Researcher: The target is a helix-turn-helix domain protein from Pseudonocardiaceae: MPHSDPEIARAVEEFALSLRRARREAGEPSLRELAHRTRPRGSISTFQRAFAGSALPSWDTVDALLRAGLGQPAGQVDAVWRPRWIVVKDLLSPLGGSATSGRSAPVLSLAAATGRRWSA

The starting design is a nanobody: DVQLVESGGGLVQPGGSLRLSCAASESLSNFFSMAWYRQGPGEQRELVAVIFSSGRTYYADSVKGRFTISRDNAKNMVYLLMSNLRPEDTAVYYCNRFVDGPWGQGTQVTVSS

Predicted structure:
Amino acid sequence: MPHSDPEIARAVEEFALSLRRARREAGEPSLRELAHRTRPRGSISTFQRAFAGSALPSWDTVDALLRAGLGQPAGQVDAVWRPRWIVVKDLLSPLGGSATSGRSAPVLSLAAATGRRWSA
Amino acid sequence: DVQLVESGGGLVQPGGSLRLSCAASESLSNFFSMAWYRQGPGEQRELVAVIFSSGRTYYADSVKGRFTISRDNAKNMVYLLMSNLRPEDTAVYYCNRFVDGPWGQGTQVTVSS
């Protein structure tokens, strides 16, 4: 899926960079090892695309990678990673309109992402 | 690596206001998304607000209508204006790129009567 808006493309690449940093901090396990740890949720090709930053991975892919692949604590995944993912997803697929229409401060629904209640 | 230094925290009464500042070591035009996070006592760090290079902003529901994130690219600054502060806003506040970067020392905000 091509990203015609430069802001959206940058957000997807920034998210991928944060995944690459998390991988490095976990000892830079190989794609093969990550696929093994996350089976059947992840695969070599799925993680290769996630790290490359050309598209936003599904939350299921990101969750599997972070928890089972990289050993991230569930609390950190829910409080930091899921809200990051939701913000980028909302740029790609706005629930109430275009991602570029927000001159104001749009409310994000981050409920469940942090393990805390967030309302839209 | 960009260095980001947070400042402006302090002790404030409920209902009070503070403005946090984040000074960047290089031009913010090189960084299209910036964010404030916070970590309360015994809690996980959480996303508070995001600002993109376009000026588009996002806020956690707990701070919507009370906090305003802004950026001044000419001064390489990101700000968080906090109004109507509550005890639950007590936390160390961190500035960072939205989805990347090492954490700084942060700035402590304490809201107490």

Numbering is sequential along each chain. How does it sit?

Modeller: Across two helical stretches of the target. Binder Phe32, Ser33 and Asp100 follow the one bearing Glu14 and Arg21, while binder Phe52, Tyr58 and Phe98 cover Val87 and its neighbours on the other. All structures and binding effects here are computed predictions, not laboratory measurements.

Researcher: Gain, loss or no change from p.Arg97Gln?

Modeller: No predicted change. Neither side chain steadily touches the target. The pose shifts and binder Asp100 loses its salt bridge to target Arg21, apparently at little cost. The starting design remains the incumbent.

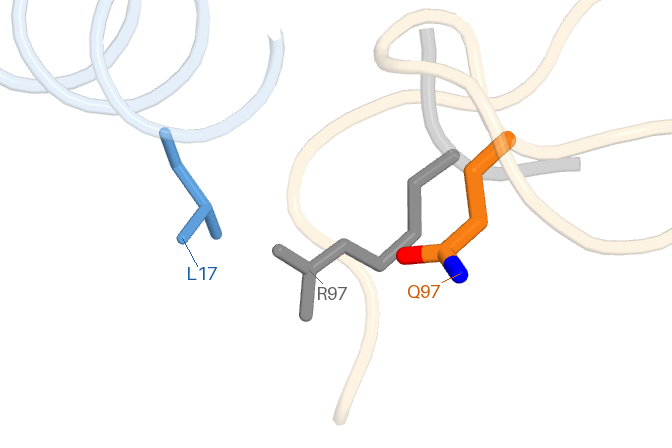
The p.Arg97Gln site near target Leu17, with the old side chain gray, the new one orange and target residues blue. In every panel, a dashed line is a polar contact in that particular model; only those that persist from model to model count as bonds in the text.

Researcher: Do p.Phe52Lys and p.Thr57Trp together make it a weaker binder?

Modeller: Yes, far weaker in the prediction, with no reliable pose. Binder Phe52 lies against target Glu7, Val87 and Leu91, whereas Thr57 only grazes target Pro106. Lysine may suit that largely greasy patch poorly, but the step doesn't separate the mutations.

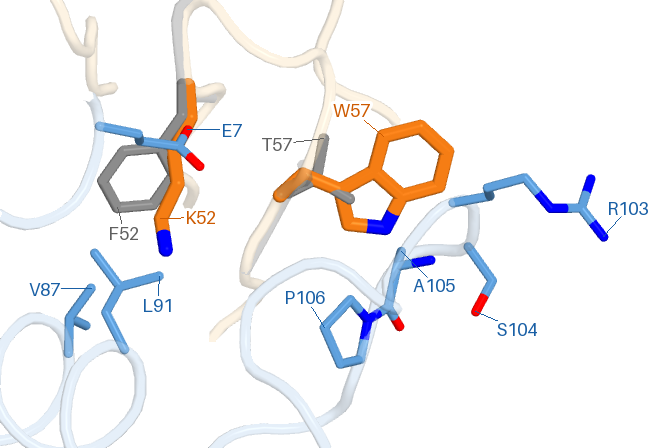
The p.Phe52Lys and p.Thr57Trp variant laid onto the earlier pose, with target Glu7, Val87, Leu91 and Pro106.

Researcher: Would ordering p.Arg56Phe with p.Asp100Ser give me a better binder?

Modeller: No, a worse one is expected. The pair replaces binder Arg56, resting on target Leu91, and the aspartate paired with target Arg21. The variant can't be placed confidently, so the cause stays open.

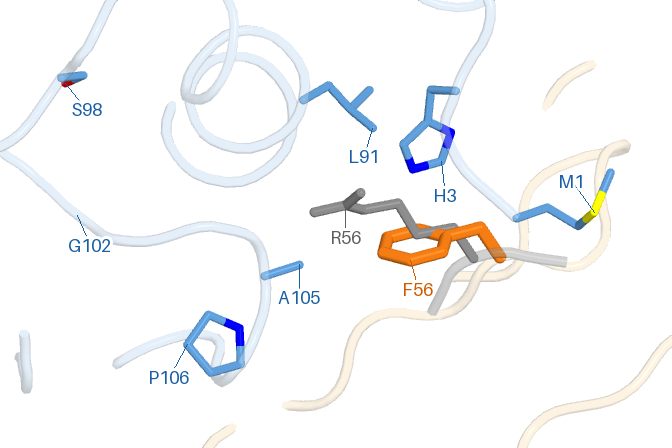
The p.Arg56Phe site with target Leu91, Ala105 and Pro106.

Researcher: What happens if we go with p.Phe32Arg?

Modeller: Predicted binding is roughly unchanged. The binder's ring covers target Arg10, Ala11 and Glu14; arginine instead puts positive charge beside Arg10. Even that is tolerated, suggesting the ring contributes little.

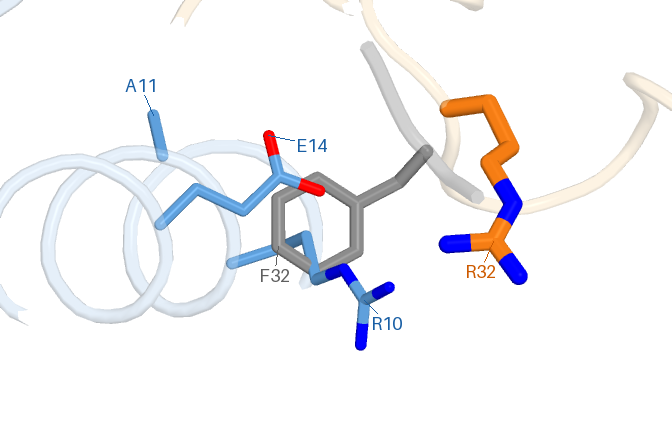
The p.Phe32Arg site with target Arg10, Ala11 and Glu14.

Researcher: Predict the direction in which p.Phe52Tyr shifts affinity.

Modeller: Neither; computed affinity holds about level. In a shifted pose, tyrosine keeps target Glu7 and Leu91 but leaves Val87. Retaining an aromatic ring may be enough.

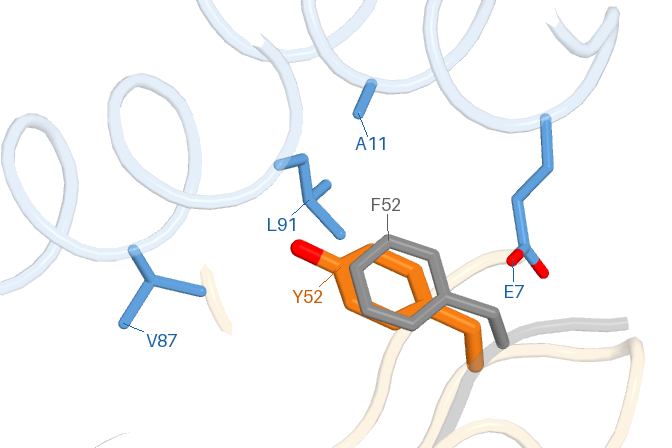
The p.Phe52Tyr site with target Glu7, Val87 and Leu91.

Researcher: Does p.Phe52Leu with p.Arg56Asp bind more tightly than the incumbent?

Modeller: No, modelled binding is weaker, and the pose is uncertain. Both original residues touch target Leu91. Losing the ring or adding an acid near target Glu7 could be responsible.

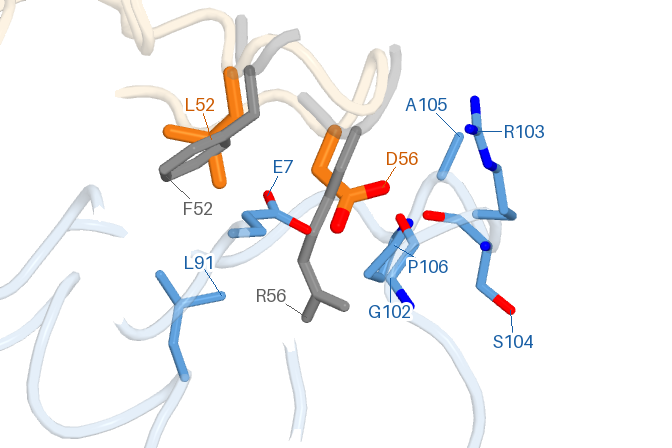
The p.Phe52Leu and p.Arg56Asp sites with target Glu7 and Leu91.

Researcher: Gain, loss or no change from p.Ser33Arg?

Modeller: A large predicted loss. Binder Ser33 hydrogen-bonds to target Glu14. Arginine might seem a natural partner for that acid, yet no dependable pose emerges. Possibly there is room only for something small.

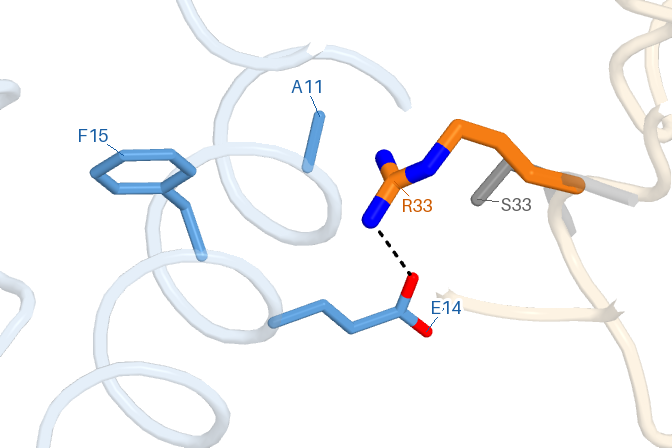
The p.Ser33Arg site with target Ala11, Glu14 and Phe15.

Researcher: Might p.Tyr58Met plus p.Arg97Tyr weaken binding?

Modeller: Yes, it is predicted to weaken, leaving the placement unclear. Binder Tyr58 covers target Val87, Leu91 and Leu108, while Arg97 has no stable contact. Flexible methionine may replace the flat ring poorly, though either mutation could be at fault.

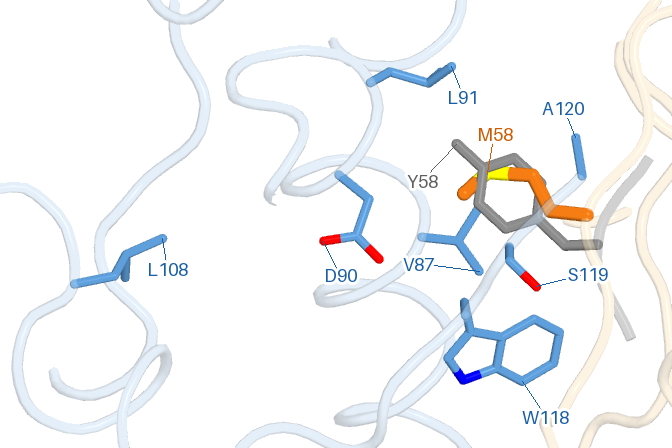
The p.Tyr58Met site with target Val87, Leu91 and Leu108.

Researcher: Would p.Phe32Tyr give me a better binder?

Modeller: No, an equivalent one by prediction. The pose moves, and tyrosine merely brushes target Arg10, giving up Ala11 and Glu14. Again that packing looks dispensable.

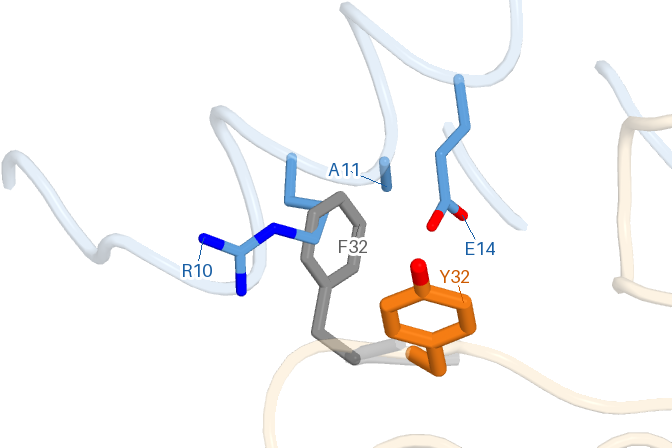
The p.Phe32Tyr site with target Arg10, Ala11 and Glu14.

Researcher: What happens with p.Arg56Ser and p.Val99Pro?

Modeller: Modelled binding gets much weaker, with no trustworthy pose. Binder Arg56 touches target Leu91, and Val99 nestles among target Glu14, Phe15 and Arg84. Proline could distort the CDR3 loop there, but its effect isn't isolated.

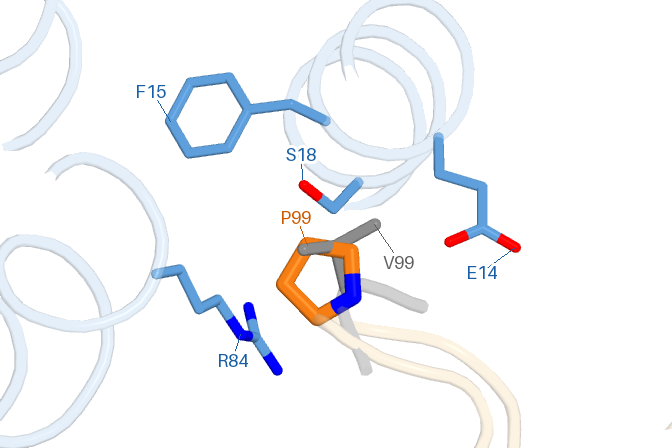
The p.Val99Pro site laid onto the earlier pose, with target Glu14, Phe15 and Arg84.

Researcher: Which way does p.Asp100Tyr shift affinity?

Modeller: Upward, in the prediction, and this becomes the incumbent. The salt bridge to target Arg21 and the contact with Leu17 give way to a ring against Ser18 and Arg21, in a shifted pose. Exposed salt bridges compete with water, so packing may be worth more here.

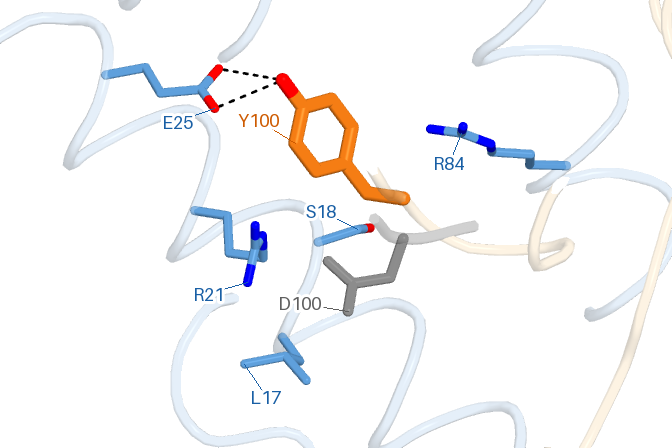
The p.Asp100Tyr site with target Leu17, Ser18 and Arg21.

Researcher: Does adding p.Phe98Tyr make it bind more tightly?

Modeller: No, computed binding is weaker. Binder Phe98 sits against target Arg84, Val87 and Val88. Tyrosine hydrogen-bonds to the Arg84 backbone but loses Val87 as the pose shifts. This hydrophobic spot seems to accommodate a hydroxyl poorly.

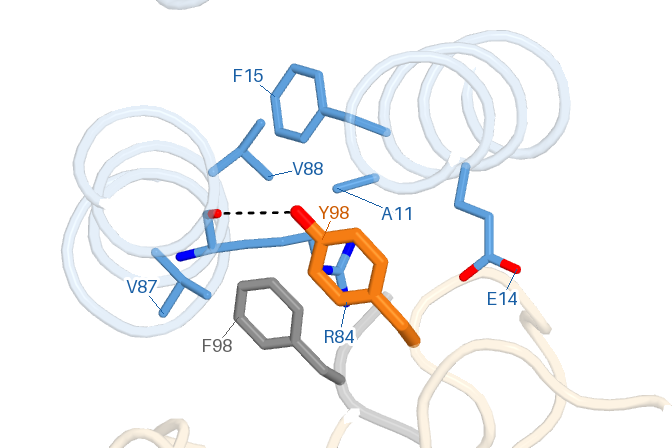
The p.Phe98Tyr site with target Arg84, Val87 and Val88.

Researcher: Gain, loss or no change from p.Tyr58Val with p.Phe98Tyr?

Modeller: A predicted loss. Binder Val58 still touches target Val87, but the pose changes and Tyr98 abandons its patch for target Leu17 and Arg21. Since p.Phe98Tyr loses alone, valine's share is unclear.

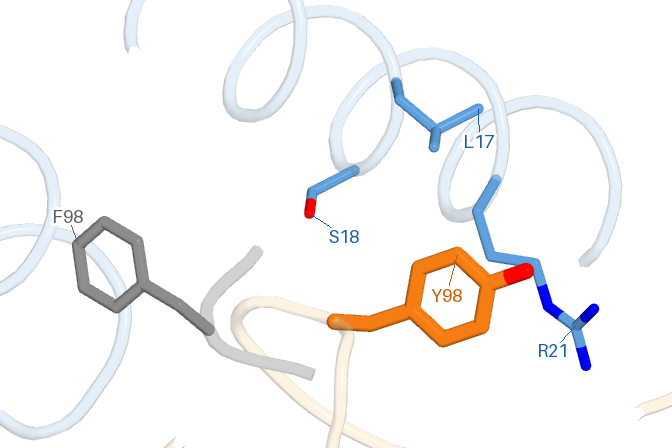
The p.Phe98Tyr site near target Leu17, Ser18 and Arg21, with the old binder laid onto the new pose.

Researcher: I wonder whether p.Phe32Asn with p.Phe98Leu makes it weaker.

Modeller: Stronger, in fact, as modelled, and both are carried forward. Binder Asn32 gives up target Ala11 and Glu14, keeps Glu7 and Arg10, and hydrogen-bonds to the Glu7 backbone. Binder Leu98 keeps target Arg84 and Val87 without Val88, and binder Ser53 gains a hydrogen bond to Glu7. The polar anchoring may help, but neither mutation can be credited alone.

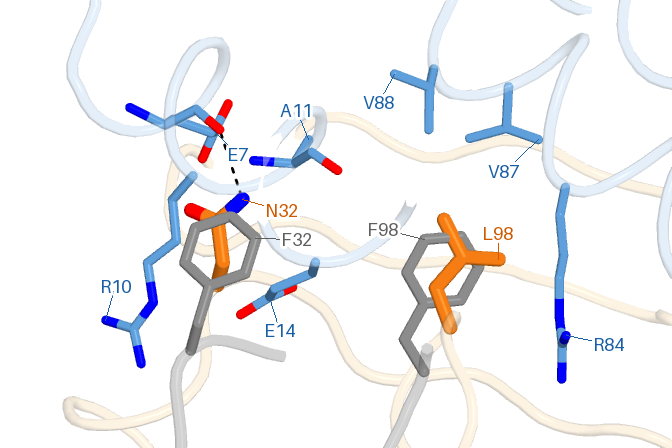
The p.Phe32Asn and p.Phe98Leu sites with target Glu7, Arg10, Arg84 and Val87.

Researcher: Would ordering p.Phe52Gly improve on that?

Modeller: No, expect a worse binder. Glycine leaves target Val87 and Leu91 and hardly reaches Glu7. Binder Arg56 also loses the salt bridges it makes in the incumbent to target Asp5 and Glu7. The ring probably both fills space and supports its neighbours.

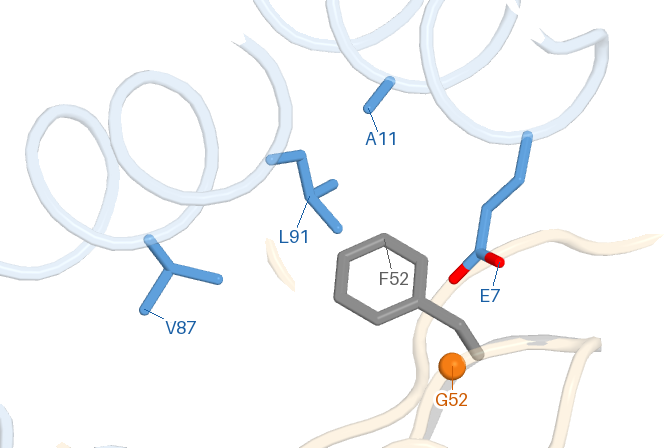
The p.Phe52Gly site with target Glu7, Val87 and Leu91.

Researcher: What if we go with p.Phe52Leu and p.Tyr59Arg?

Modeller: Predicted binding weakens. Binder Leu52 keeps target Glu7 and Leu91 but misses Val87. Where Tyr59 skims target Ser109, arginine touches Val107 and pairs backbones with Leu108 and Leu110. The pose shifts, and binder Arg56 trades target Asp5 and Glu7 for Asp90. The result fits a preference for a ring at 52, without proving it.

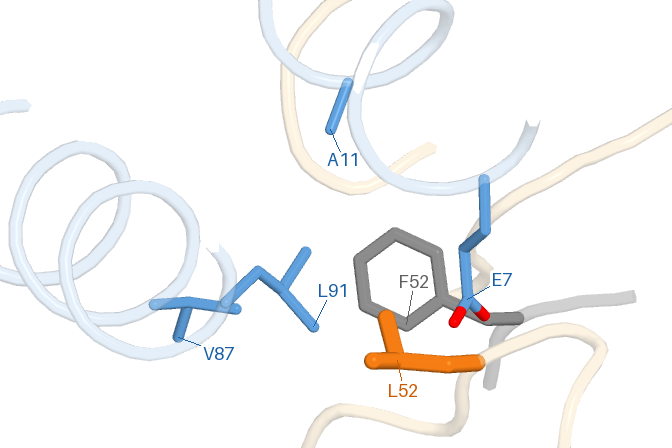
The p.Phe52Leu site with target Glu7, Val87 and Leu91.

Researcher: Predict the direction for p.Tyr58Phe.

Modeller: Upward; affinity likely rises, making this the incumbent. Tyrosine touches target Val87 and Asp90, and phenylalanine adds Leu91, Ala105, Trp118 and Ala120. Shedding the hydroxyl may let the ring settle among nonpolar groups, even though binder Arg56 loses its salt bridges.

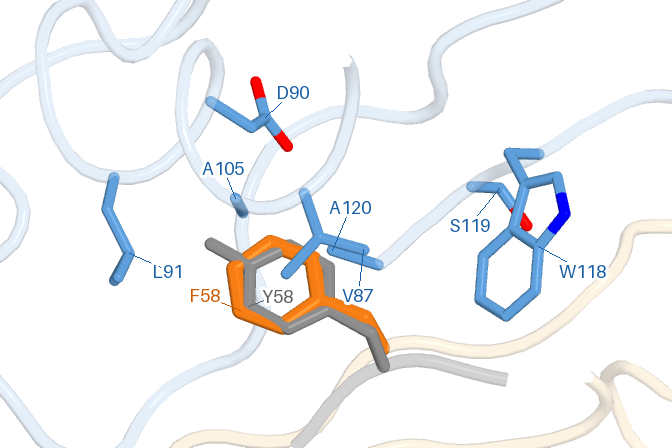
The p.Tyr58Phe site with target Val87, Asp90, Leu91 and Trp118.

Researcher: Does p.Asn30Ile with p.Tyr100Pro bind more tightly than the incumbent?

Modeller: Yes, more tightly in the prediction, so both stay. Binder residue 30 keeps its backbone hydrogen bond to target Arg10. Proline surrenders tyrosine's hydrogen bond and packing with target Arg21, only grazing it and Arg84. The pose shifts and binder Arg56 regains target Asp5 and Glu7. The mutated residues' own contacts don't explain the gain.

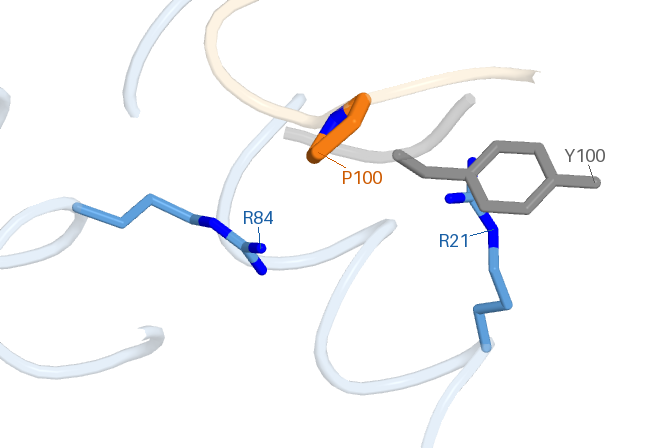
The p.Tyr100Pro site with target Arg21 and Arg84.

Researcher: Gain, loss or no change from p.Ser53Leu?

Modeller: No predicted change, so serine stays. Leucine loses the side-chain hydrogen bond to target Glu7 but keeps the backbone one, which may suffice.

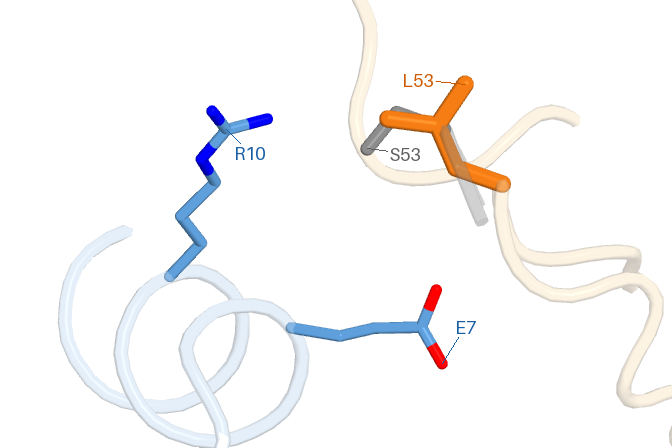
The p.Ser53Leu site with target Glu7 and Arg10.

Researcher: Which design comes out best overall?

Modeller: The one carrying p.Asn30Ile, p.Phe32Asn, p.Tyr58Phe, p.Phe98Leu and p.Tyr100Pro, predicted to bind far better than the start, with a confidently modelled interface: DVQLVESGGGLVQPGGSLRLSCAASESLSIFNSMAWYRQGPGEQRELVAVIFSSGRTFYADSVKGRFTISRDNAKNMVYLLMSNLRPEDTAVYYCNRLVPGPWGQGTQVTVSS

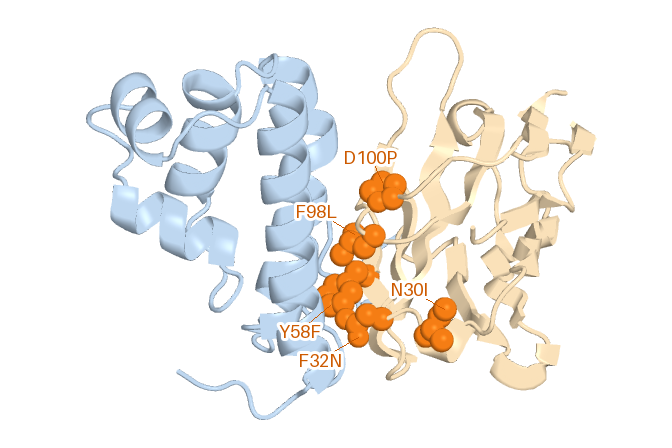
The final complex, with the target pale blue, the binder pale orange and side chains differing from the start as orange spheres.

Researcher: So what does this target want?

Modeller: The predictions favor hydrophobic cover around target Val87 and Leu91: an aromatic ring at binder position 52, phenylalanine at 58, and leucine or phenylalanine at 98. They also favor polar partners for target Glu7, supplied by binder Asn32, Ser53 and Ser54, with Arg56 bridging to Asp5 and Glu7, although the Ser53 hydroxyl is dispensable. Binder Val99 stays against target Glu14 and Ser18. Position 32 is tolerant, and 100 needs no acid.

They argue against arginine at binder 33, glycine at 52 and tyrosine at 98. Replacing Arg56, putting proline at 99, or putting leucine or lysine at 52 also fares poorly, but those appear only in pairs, so the warnings are less certain.